The target is a UspA domain protein from *Ignicoccus*, and the binder is a 94-residue minibinder built from helices. Every structure and every outcome below is a computer prediction; nothing here has been measured in a laboratory.

Target sequence: MKKALVAVDGSEYSKYAVEYVSDLLNKDSWEVVVLHVIPSMEEFGIESVAPPSLVAQLLEELKENAKKIVEESAKVFQDKGFKVSTLIKEGHVGKTIVETAKELDADLIALGTRGLSGIKAIILGSVARYVANHAHCPVLVVRKKGA

Starting binder sequence: MKSMSEILKKKMKEVEKLMEEEEDDDKYNFLFLVKIRIMLLEKLAEIRDKAGGKSKKIEKEIKEILKSLKKFFEKKGYDYEELDFFLDQLLNMF

Here is the predicted structure of the unmutated complex.
């Protein structure tokens, strides 16, 4: 049984990637782990402008939203008969995806992207680039056709 | 008439619509930074409102977040005039 790590953020791009992967993979040969990474508040400089109790409340809201994101994505795979589980982690998004894939001994990492042009890197769009450069296994970057 | 919290909730929905439409990854990331700070401002506004509408400590925290956002706008130079104007209006309230 091969293992696919599917990274999601709740955007239309990750939803498209979930559908694409669910059609591409064979449910009898693949199990799926759906991962959402909450970007660390340190990366956004939030701790320099807000007290710890407020940052904790914000993180609580992000965790509640993360549960909805992974459950919605996992349902797509569940409805198609895949063995599926969900994970929510906090950290640098690309790094956490790569590290989680190593911990799981994943055979594939899949994620959606906004159709980057040029060489620019950003936290959410640059995730695909980081993962492709550092992953231990094949990486499938799904781009939405003709939006 | 509208509370600061209600105004911030509306603005956050506007930012979310901009994010959904944004195809440039750098601009998307900038909008996400704006969204996160608006979420913080919304929570502070609710606390301020429950405390009777004035707290110098909470107002100082609001100012710090707004100043942080203005620095991001200056650094990136993106053309989000409505957001930039909105931040100026909020800063002038304090």

In the starting model, the binder's helix 2 does most of the work. Its F32, L33, I36, M39, L40 and L44 lie against a largely greasy stretch of the target that includes P39, F44, I46, L54 and L58. Binder R37 hydrogen-bonds to the backbone of target F44, and binder K43 forms a salt bridge with target E61. Near the start of helix 2, D25 touches target G125 and Y28 touches target R114. Helix 3 adds a smaller edge, with E61 against target P51 and I65 against target V49.

Each step swaps one or two binder residues in the best design so far. Try to answer each question before reading its result.

Step 1: L44Q and I65P

Does the L44Q + I65P variant show enhanced affinity over the starting design?

Result: No, diminished, by prediction. The starting design remains the best so far. Before the swaps, L44 on helix 2 rests on target L54, and I65 on helix 3 rests on target V49. Afterwards, neither new residue can be placed reliably against the target. A likely reason is that both swaps give up greasy contacts: glutamine is polar, and proline tends to disrupt a helix. The two changes come together, so their shares can't be separated.

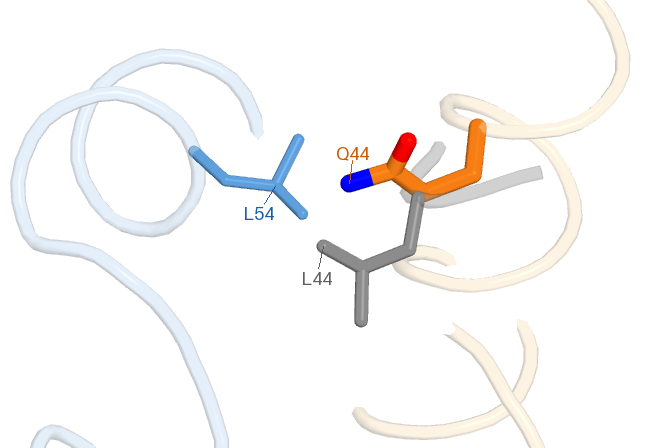
Close-up of L44Q, with the old side chain in gray, the new one in orange and target residue L54 in blue. Only one of the repeated predictions is pictured each time, with dashes for its possible hydrogen bonds; the description keeps to bonds found in a majority of the models.

Step 2: K43I and E64H

Classify the effect of K43I + E64H on interface affinity: enhancing, neutral, or detrimental?

Result: Enhancing, as modelled. Both swaps are carried forward. On helix 2, K43 touches target L54, L58 and E61 and pairs its charge with E61. I43 gives up that salt bridge but keeps all three neighbors and adds target Q57. On helix 3, E64 only grazes target V49, whereas H64 lies against it and hydrogen-bonds to the backbone of target S48. Binder D25 also gains a hydrogen bond to target S126. Isoleucine plausibly suits the leucines here better than a charged lysine does, but the gain belongs to the pair.

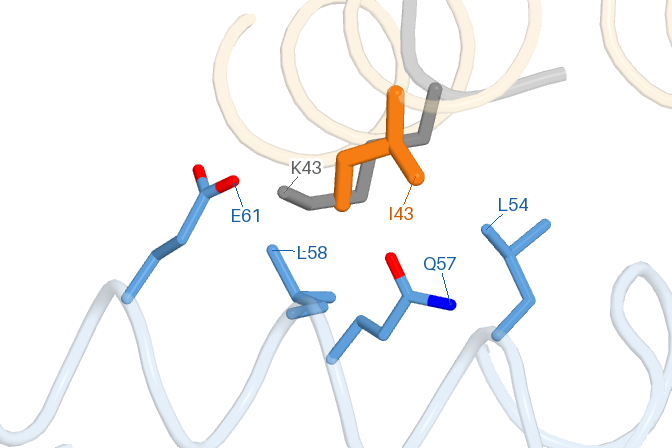
Close-up of K43I with target residues L54, Q57, L58 and E61.

Step 3: E23M and N29I

If you can, please tell me: with the E23M + N29I variant, does the binder become less sticky toward the target?

Result: Yes, much less sticky, according to the prediction. The best design so far stays as it was. E23, in the loop before helix 2, touches target L116 and hydrogen-bonds to the backbone of target S117. N29, on helix 2, makes only light contact with target F44. With both swaps in, the model no longer places either residue with confidence. Methionine can't replace glutamate's charged hydrogen bond, which may contribute, but nothing here separates the two swaps.

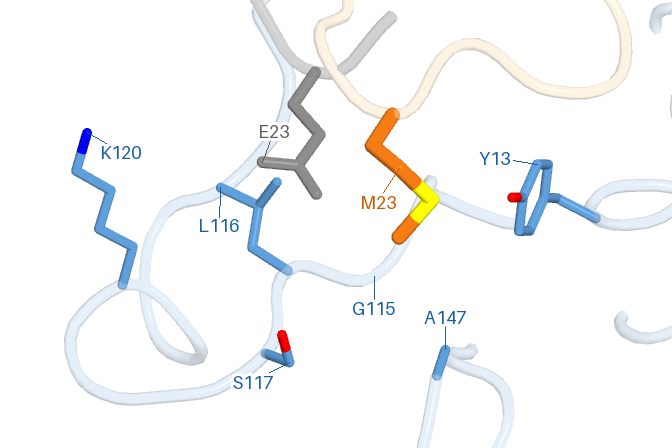
Close-up of E23M with target residues Y13, G115, L116, S117, K120 and A147.

Step 4: E23P and L33G

Say what E23P + L33G does to the interaction with the target.

Result: It is predicted to tighten the interaction. Both swaps are carried forward. P23 loses the hydrogen bond to the backbone of target S117 but still rests on target L116. On helix 2, L33 has only a light touch on target F44, and G33 has much the same. Elsewhere, binder I36 now reaches target L58, and binder R37 settles against target I46. Losing the bulk of leucine at 33 may let the neighboring side chains sit closer, though the pair was tested only together.

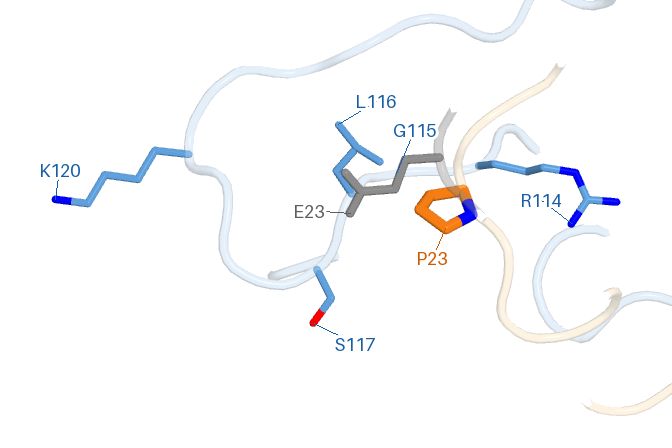
Close-up of E23P with target residues R114, G115, L116, S117 and K120.

Step 5: D25E

Does the D25E variant show enhanced affinity over the best design so far?

Result: No, comparable, by prediction. The swap is not kept. D25, near the start of helix 2, touches target G125 and hydrogen-bonds to S126, both to its side chain and to its backbone. E25 keeps all of this, touches S126 more fully and adds a hydrogen bond to the backbone of target V127. The likely reason for so little change is that both residues carry the same negative charge and differ only in length. The extra contacts bring no predicted gain.

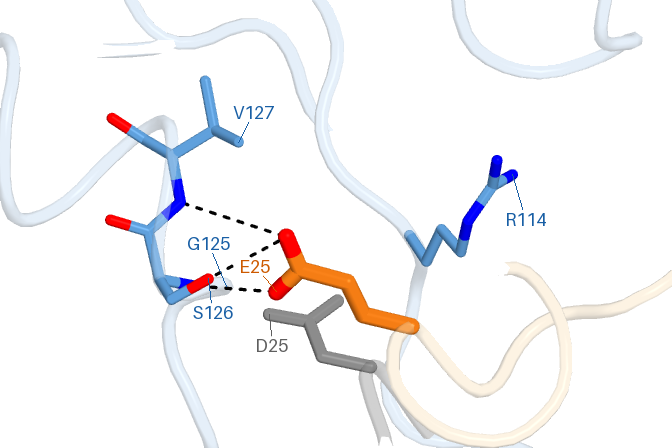
Close-up of D25E with target residues R114, G125, S126 and V127.

Step 6: M39I and L40H

Classify the effect of M39I + L40H on interface affinity: enhancing, neutral, or detrimental?

Result: Detrimental, and strongly so in the prediction. The best design so far stands. Both residues sit mid-interface on helix 2. M39 covers target L58, E61 and L62, while L40 nestles among target I46, A50, L54 and L58. After the swaps, neither position has a dependable placement. Histidine is more polar than leucine, so it probably fits poorly in such a greasy pocket. The part played by M39I remains unknown.

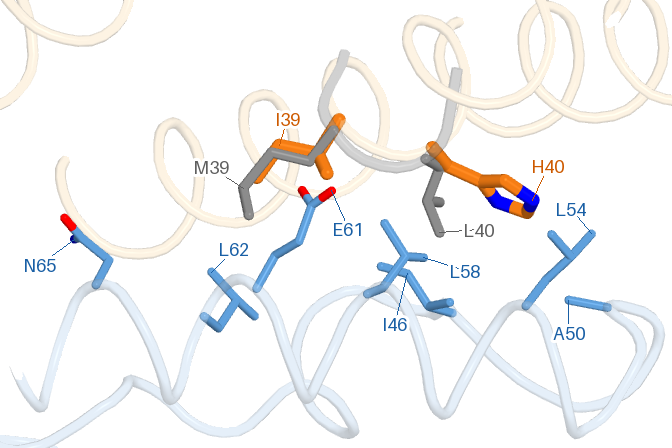
Close-up of L40H and M39I with target residues I46, A50, L54, L58, E61, L62 and N65.

Step 7: P23L

If you can, please tell me: with the P23L variant, does the binder become less sticky toward the target?

Result: No, it is predicted to be equally sticky. The swap is not kept. P23, in the loop before helix 2, rests on target L116. L23 spreads further, over target R114 and G115 as well. Meanwhile, binder I36 lets go of target L62, M39 of target E61 and I65 of target V49. The local gains and distant losses may roughly cancel out.

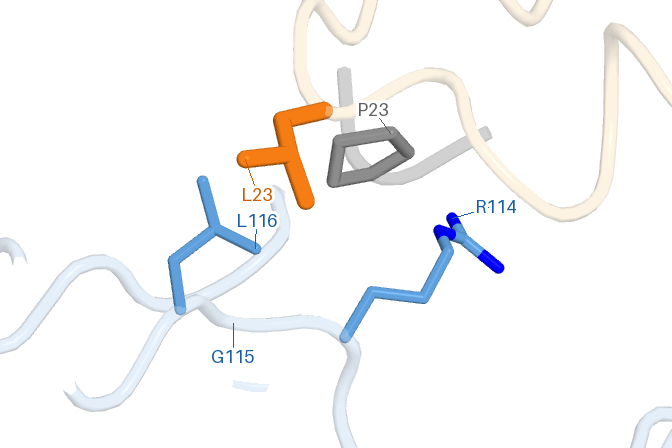
Close-up of P23L with target residues R114, G115 and L116.

Step 8: K11F and Y28R

Say what K11F + Y28R does to the interaction with the target.

Result: It tightens the interaction, as modelled. Both swaps are carried forward. Position 11, on helix 1, has no lasting contact with the target before or after. On helix 2, Y28 lies against target R114, and R28 does too, despite bringing a second positive charge close to it. Like charges repel, so this contact doesn't explain the improvement. Two other contacts appear: binder E20 hydrogen-bonds to the backbone of target E12, and binder N29 now rests on target F44. Which swap matters more is not settled.

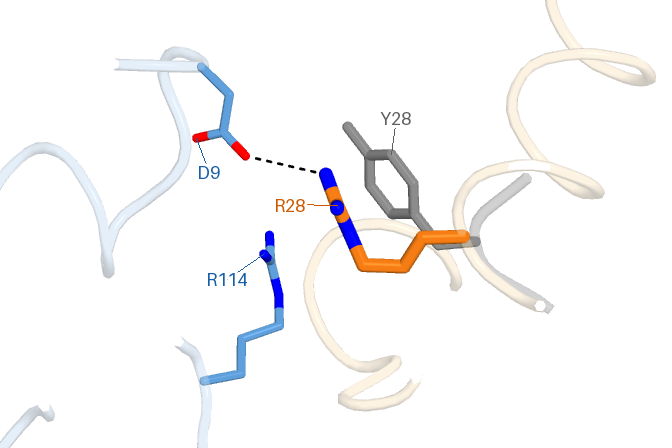
Close-up of Y28R with target residues D9 and R114.

Step 9: D25E and G33Q

Does the D25E + G33Q variant show enhanced affinity over the best design so far?

Result: No, greatly diminished, by prediction. Neither swap is kept. E25 still bonds to target S126 but loses its touch on target G125 and its hydrogen bond to the backbone of V127. Q33 lies more fully on target F44 than G33 does. At the same time, binder N29 loses F44, and binder E20 loses its contacts with target E12. D25E alone made little difference in an earlier background, so suspicion falls on the bulkier, polar Q33, but this pair doesn't prove it.

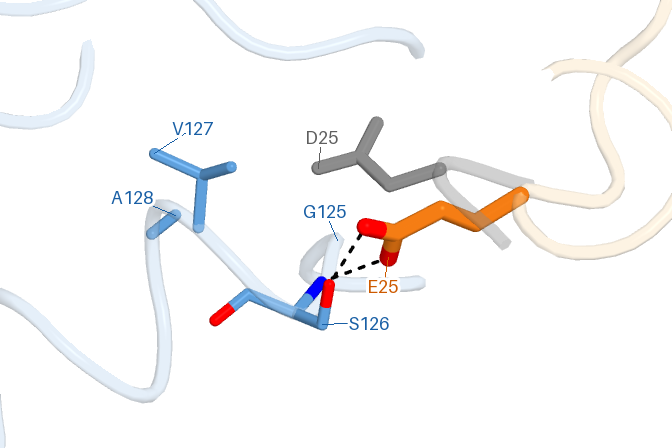
Close-up of D25E with target residues G125, S126, V127 and A128.

Step 10: E20F and G33Y

Classify the effect of E20F + G33Y on interface affinity: enhancing, neutral, or detrimental?

Result: Detrimental, again by a large predicted margin. The best design so far stands. E20, on helix 1, touches target S11 and E12, hydrogen-bonds to the backbone of E12, and bonds to target R114 through its own backbone. F20 still covers S11 and E12 but loses both hydrogen bonds; phenylalanine's side chain has no group suited to making the first. Y33 gains target F44, and binder P23 gains R114, yet binder L40 loses I46 and L58, and binder I43 loses L54. The two swaps can't be told apart.

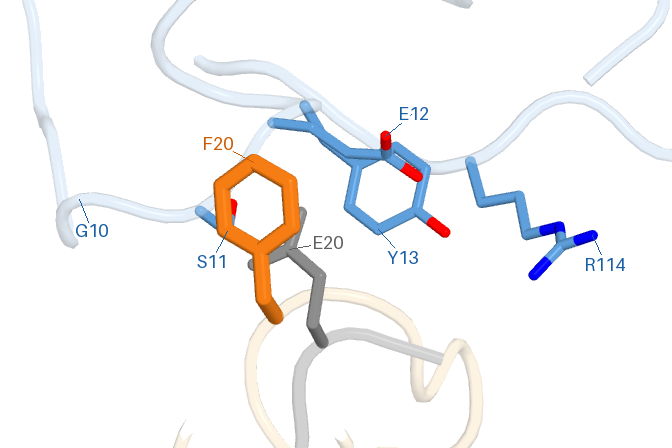
Close-up of E20F with target residues G10, S11, E12, Y13 and R114.

Step 11: N29H

If you can, please tell me: with the N29H variant, does the binder become less sticky toward the target?

Result: No, it is predicted to become stickier. The swap is carried forward. N29, on helix 2, rests on target F44. H29 keeps that contact, adds target E43 and hydrogen-bonds to it. Histidine probably suits this spot because its ring can lie against a phenylalanine while its polar nitrogens serve a nearby glutamate. This swap stands alone, so the gain is its own.

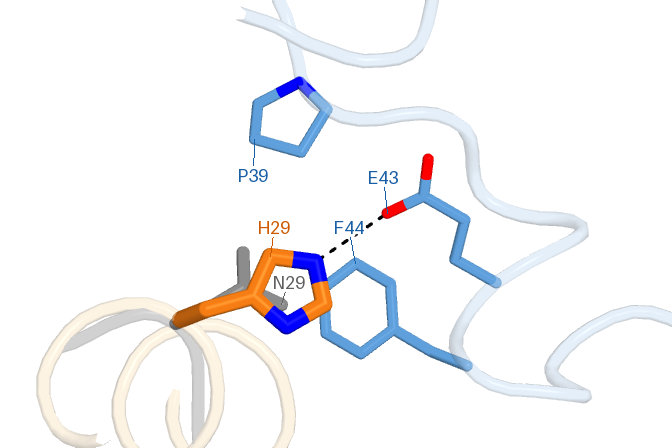
Close-up of N29H with target residues P39, E43 and F44.

Step 12: R37Y

Say what R37Y does to the interaction with the target.

Result: It loosens the interaction, by prediction. R37 stays. On helix 2, R37 hydrogen-bonds to the backbone of target F44 and lies against target I46, and Y37 does both as well. The visible losses are next door: binder F32 leaves target L62, and binder I36 leaves target F44. Tyrosine's different shape may disturb these neighbors, but the contacts give only a partial explanation.

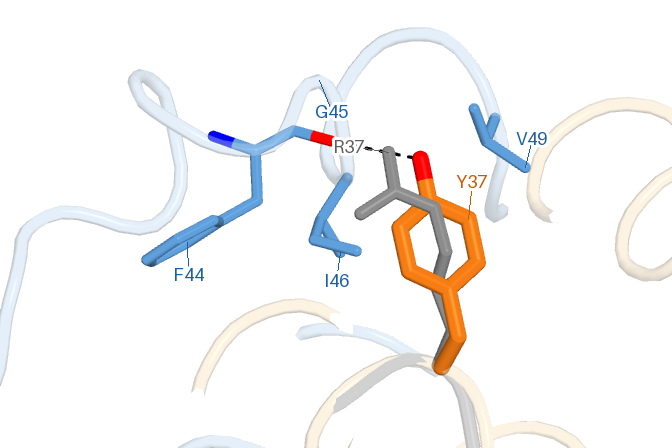
Close-up of R37Y with target residues F44, G45, I46 and V49.

Step 13: M4L

Does the M4L variant show enhanced affinity over the best design so far?

Result: No, comparable, by prediction. The swap is not kept. Position 4, on helix 1, has no lasting contact with the target as either methionine or leucine. Trading one greasy residue for another away from the interface would be expected to change little.

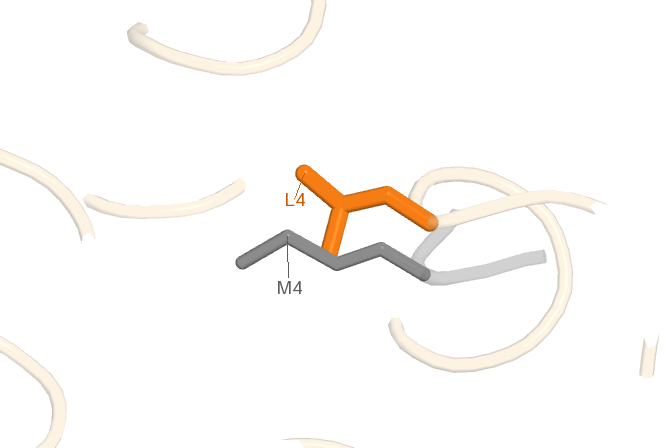
Close-up of M4L, where no target residue is close enough to be drawn.

Step 14: R37Y and K67E

Classify the effect of R37Y + K67E on interface affinity: enhancing, neutral, or detrimental?

Result: Detrimental, as modelled. Neither swap is kept. Y37 again holds the backbone of target F44 and touches I46, while binder F32 again loses L62 and I36 loses F44. This time binder P23 also loses target L116. Position 67, on helix 3, has no lasting target contact with either residue. R37Y was already unfavorable alone, so it probably accounts for much of the loss; K67E at least doesn't rescue it.

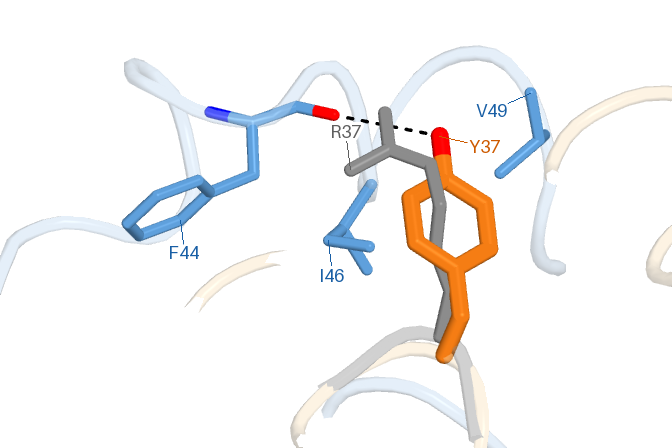
Close-up of R37Y with target residues F44, I46 and V49.

Step 15: M12K and L87I

If you can, please tell me: with the M12K + L87I variant, does the binder become less sticky toward the target?

Result: No, equally sticky, by prediction. Neither swap is kept. Position 12 on helix 1 and position 87 on helix 4 both lack lasting target contact before and after, which likely explains why so little changes.

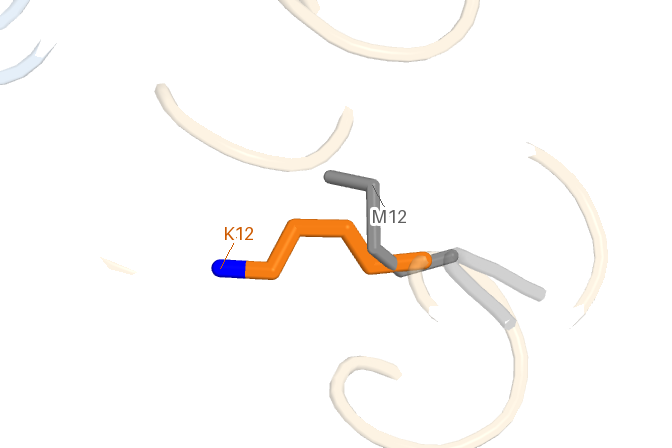
Close-up of M12K, where no target residue is close enough to be drawn.

What the best design teaches

The best design overall is the one reached with N29H. It carries K11F, E23P, Y28R, N29H, L33G, K43I and E64H, and it is predicted to bind far better than the starting design.

Final binder sequence: MKSMSEILKKFMKEVEKLMEEEPDDDKRHFLFGVKIRIMLLEILAEIRDKAGGKSKKIEKEIKHILKSLKKFFEKKGYDYEELDFFLDQLLNMF

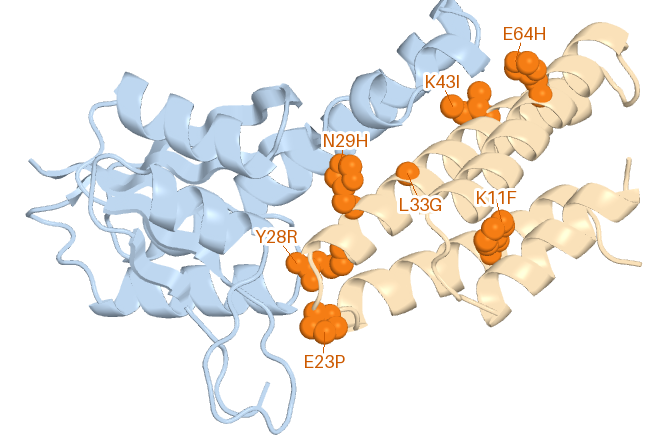
The whole final complex, with the target in pale blue, the binder in pale orange and the side chains that differ from the start as orange spheres.

The predictions favor a binder whose helix 2 offers a greasy face to this target. F32, I36, M39, L40, I43 and L44 cover target F44, I46, L54, L58 and L62. Polar replacements at 40 and 44 appear only in losing pairs, so keeping those positions greasy is the cautious choice.

Around that face, polar groups matter where they have a partner. Position 29 favors histidine, which meets both E43 and F44 of the target. Position 37 favors arginine over tyrosine. Position 25 accepts either acid, beside target S126, at least when changed alone. At position 20, glutamate bonds to the backbone of target E12, and its one replacement, phenylalanine, appears in a strongly losing pair.

Position 33 seems to want to stay small: glycine arrives in a winning pair, while glutamine and tyrosine each appear in strongly losing ones, despite touching F44 more. In the loop, proline and leucine at 23 are predicted to perform alike. Arginine at 28 sits in a winning pair, but its closeness to target R114 leaves the reason open.

Finally, added contacts are not a reliable guide by themselves, and the swaps tested alone or together at positions 4, 12 and 87, away from the target, change little.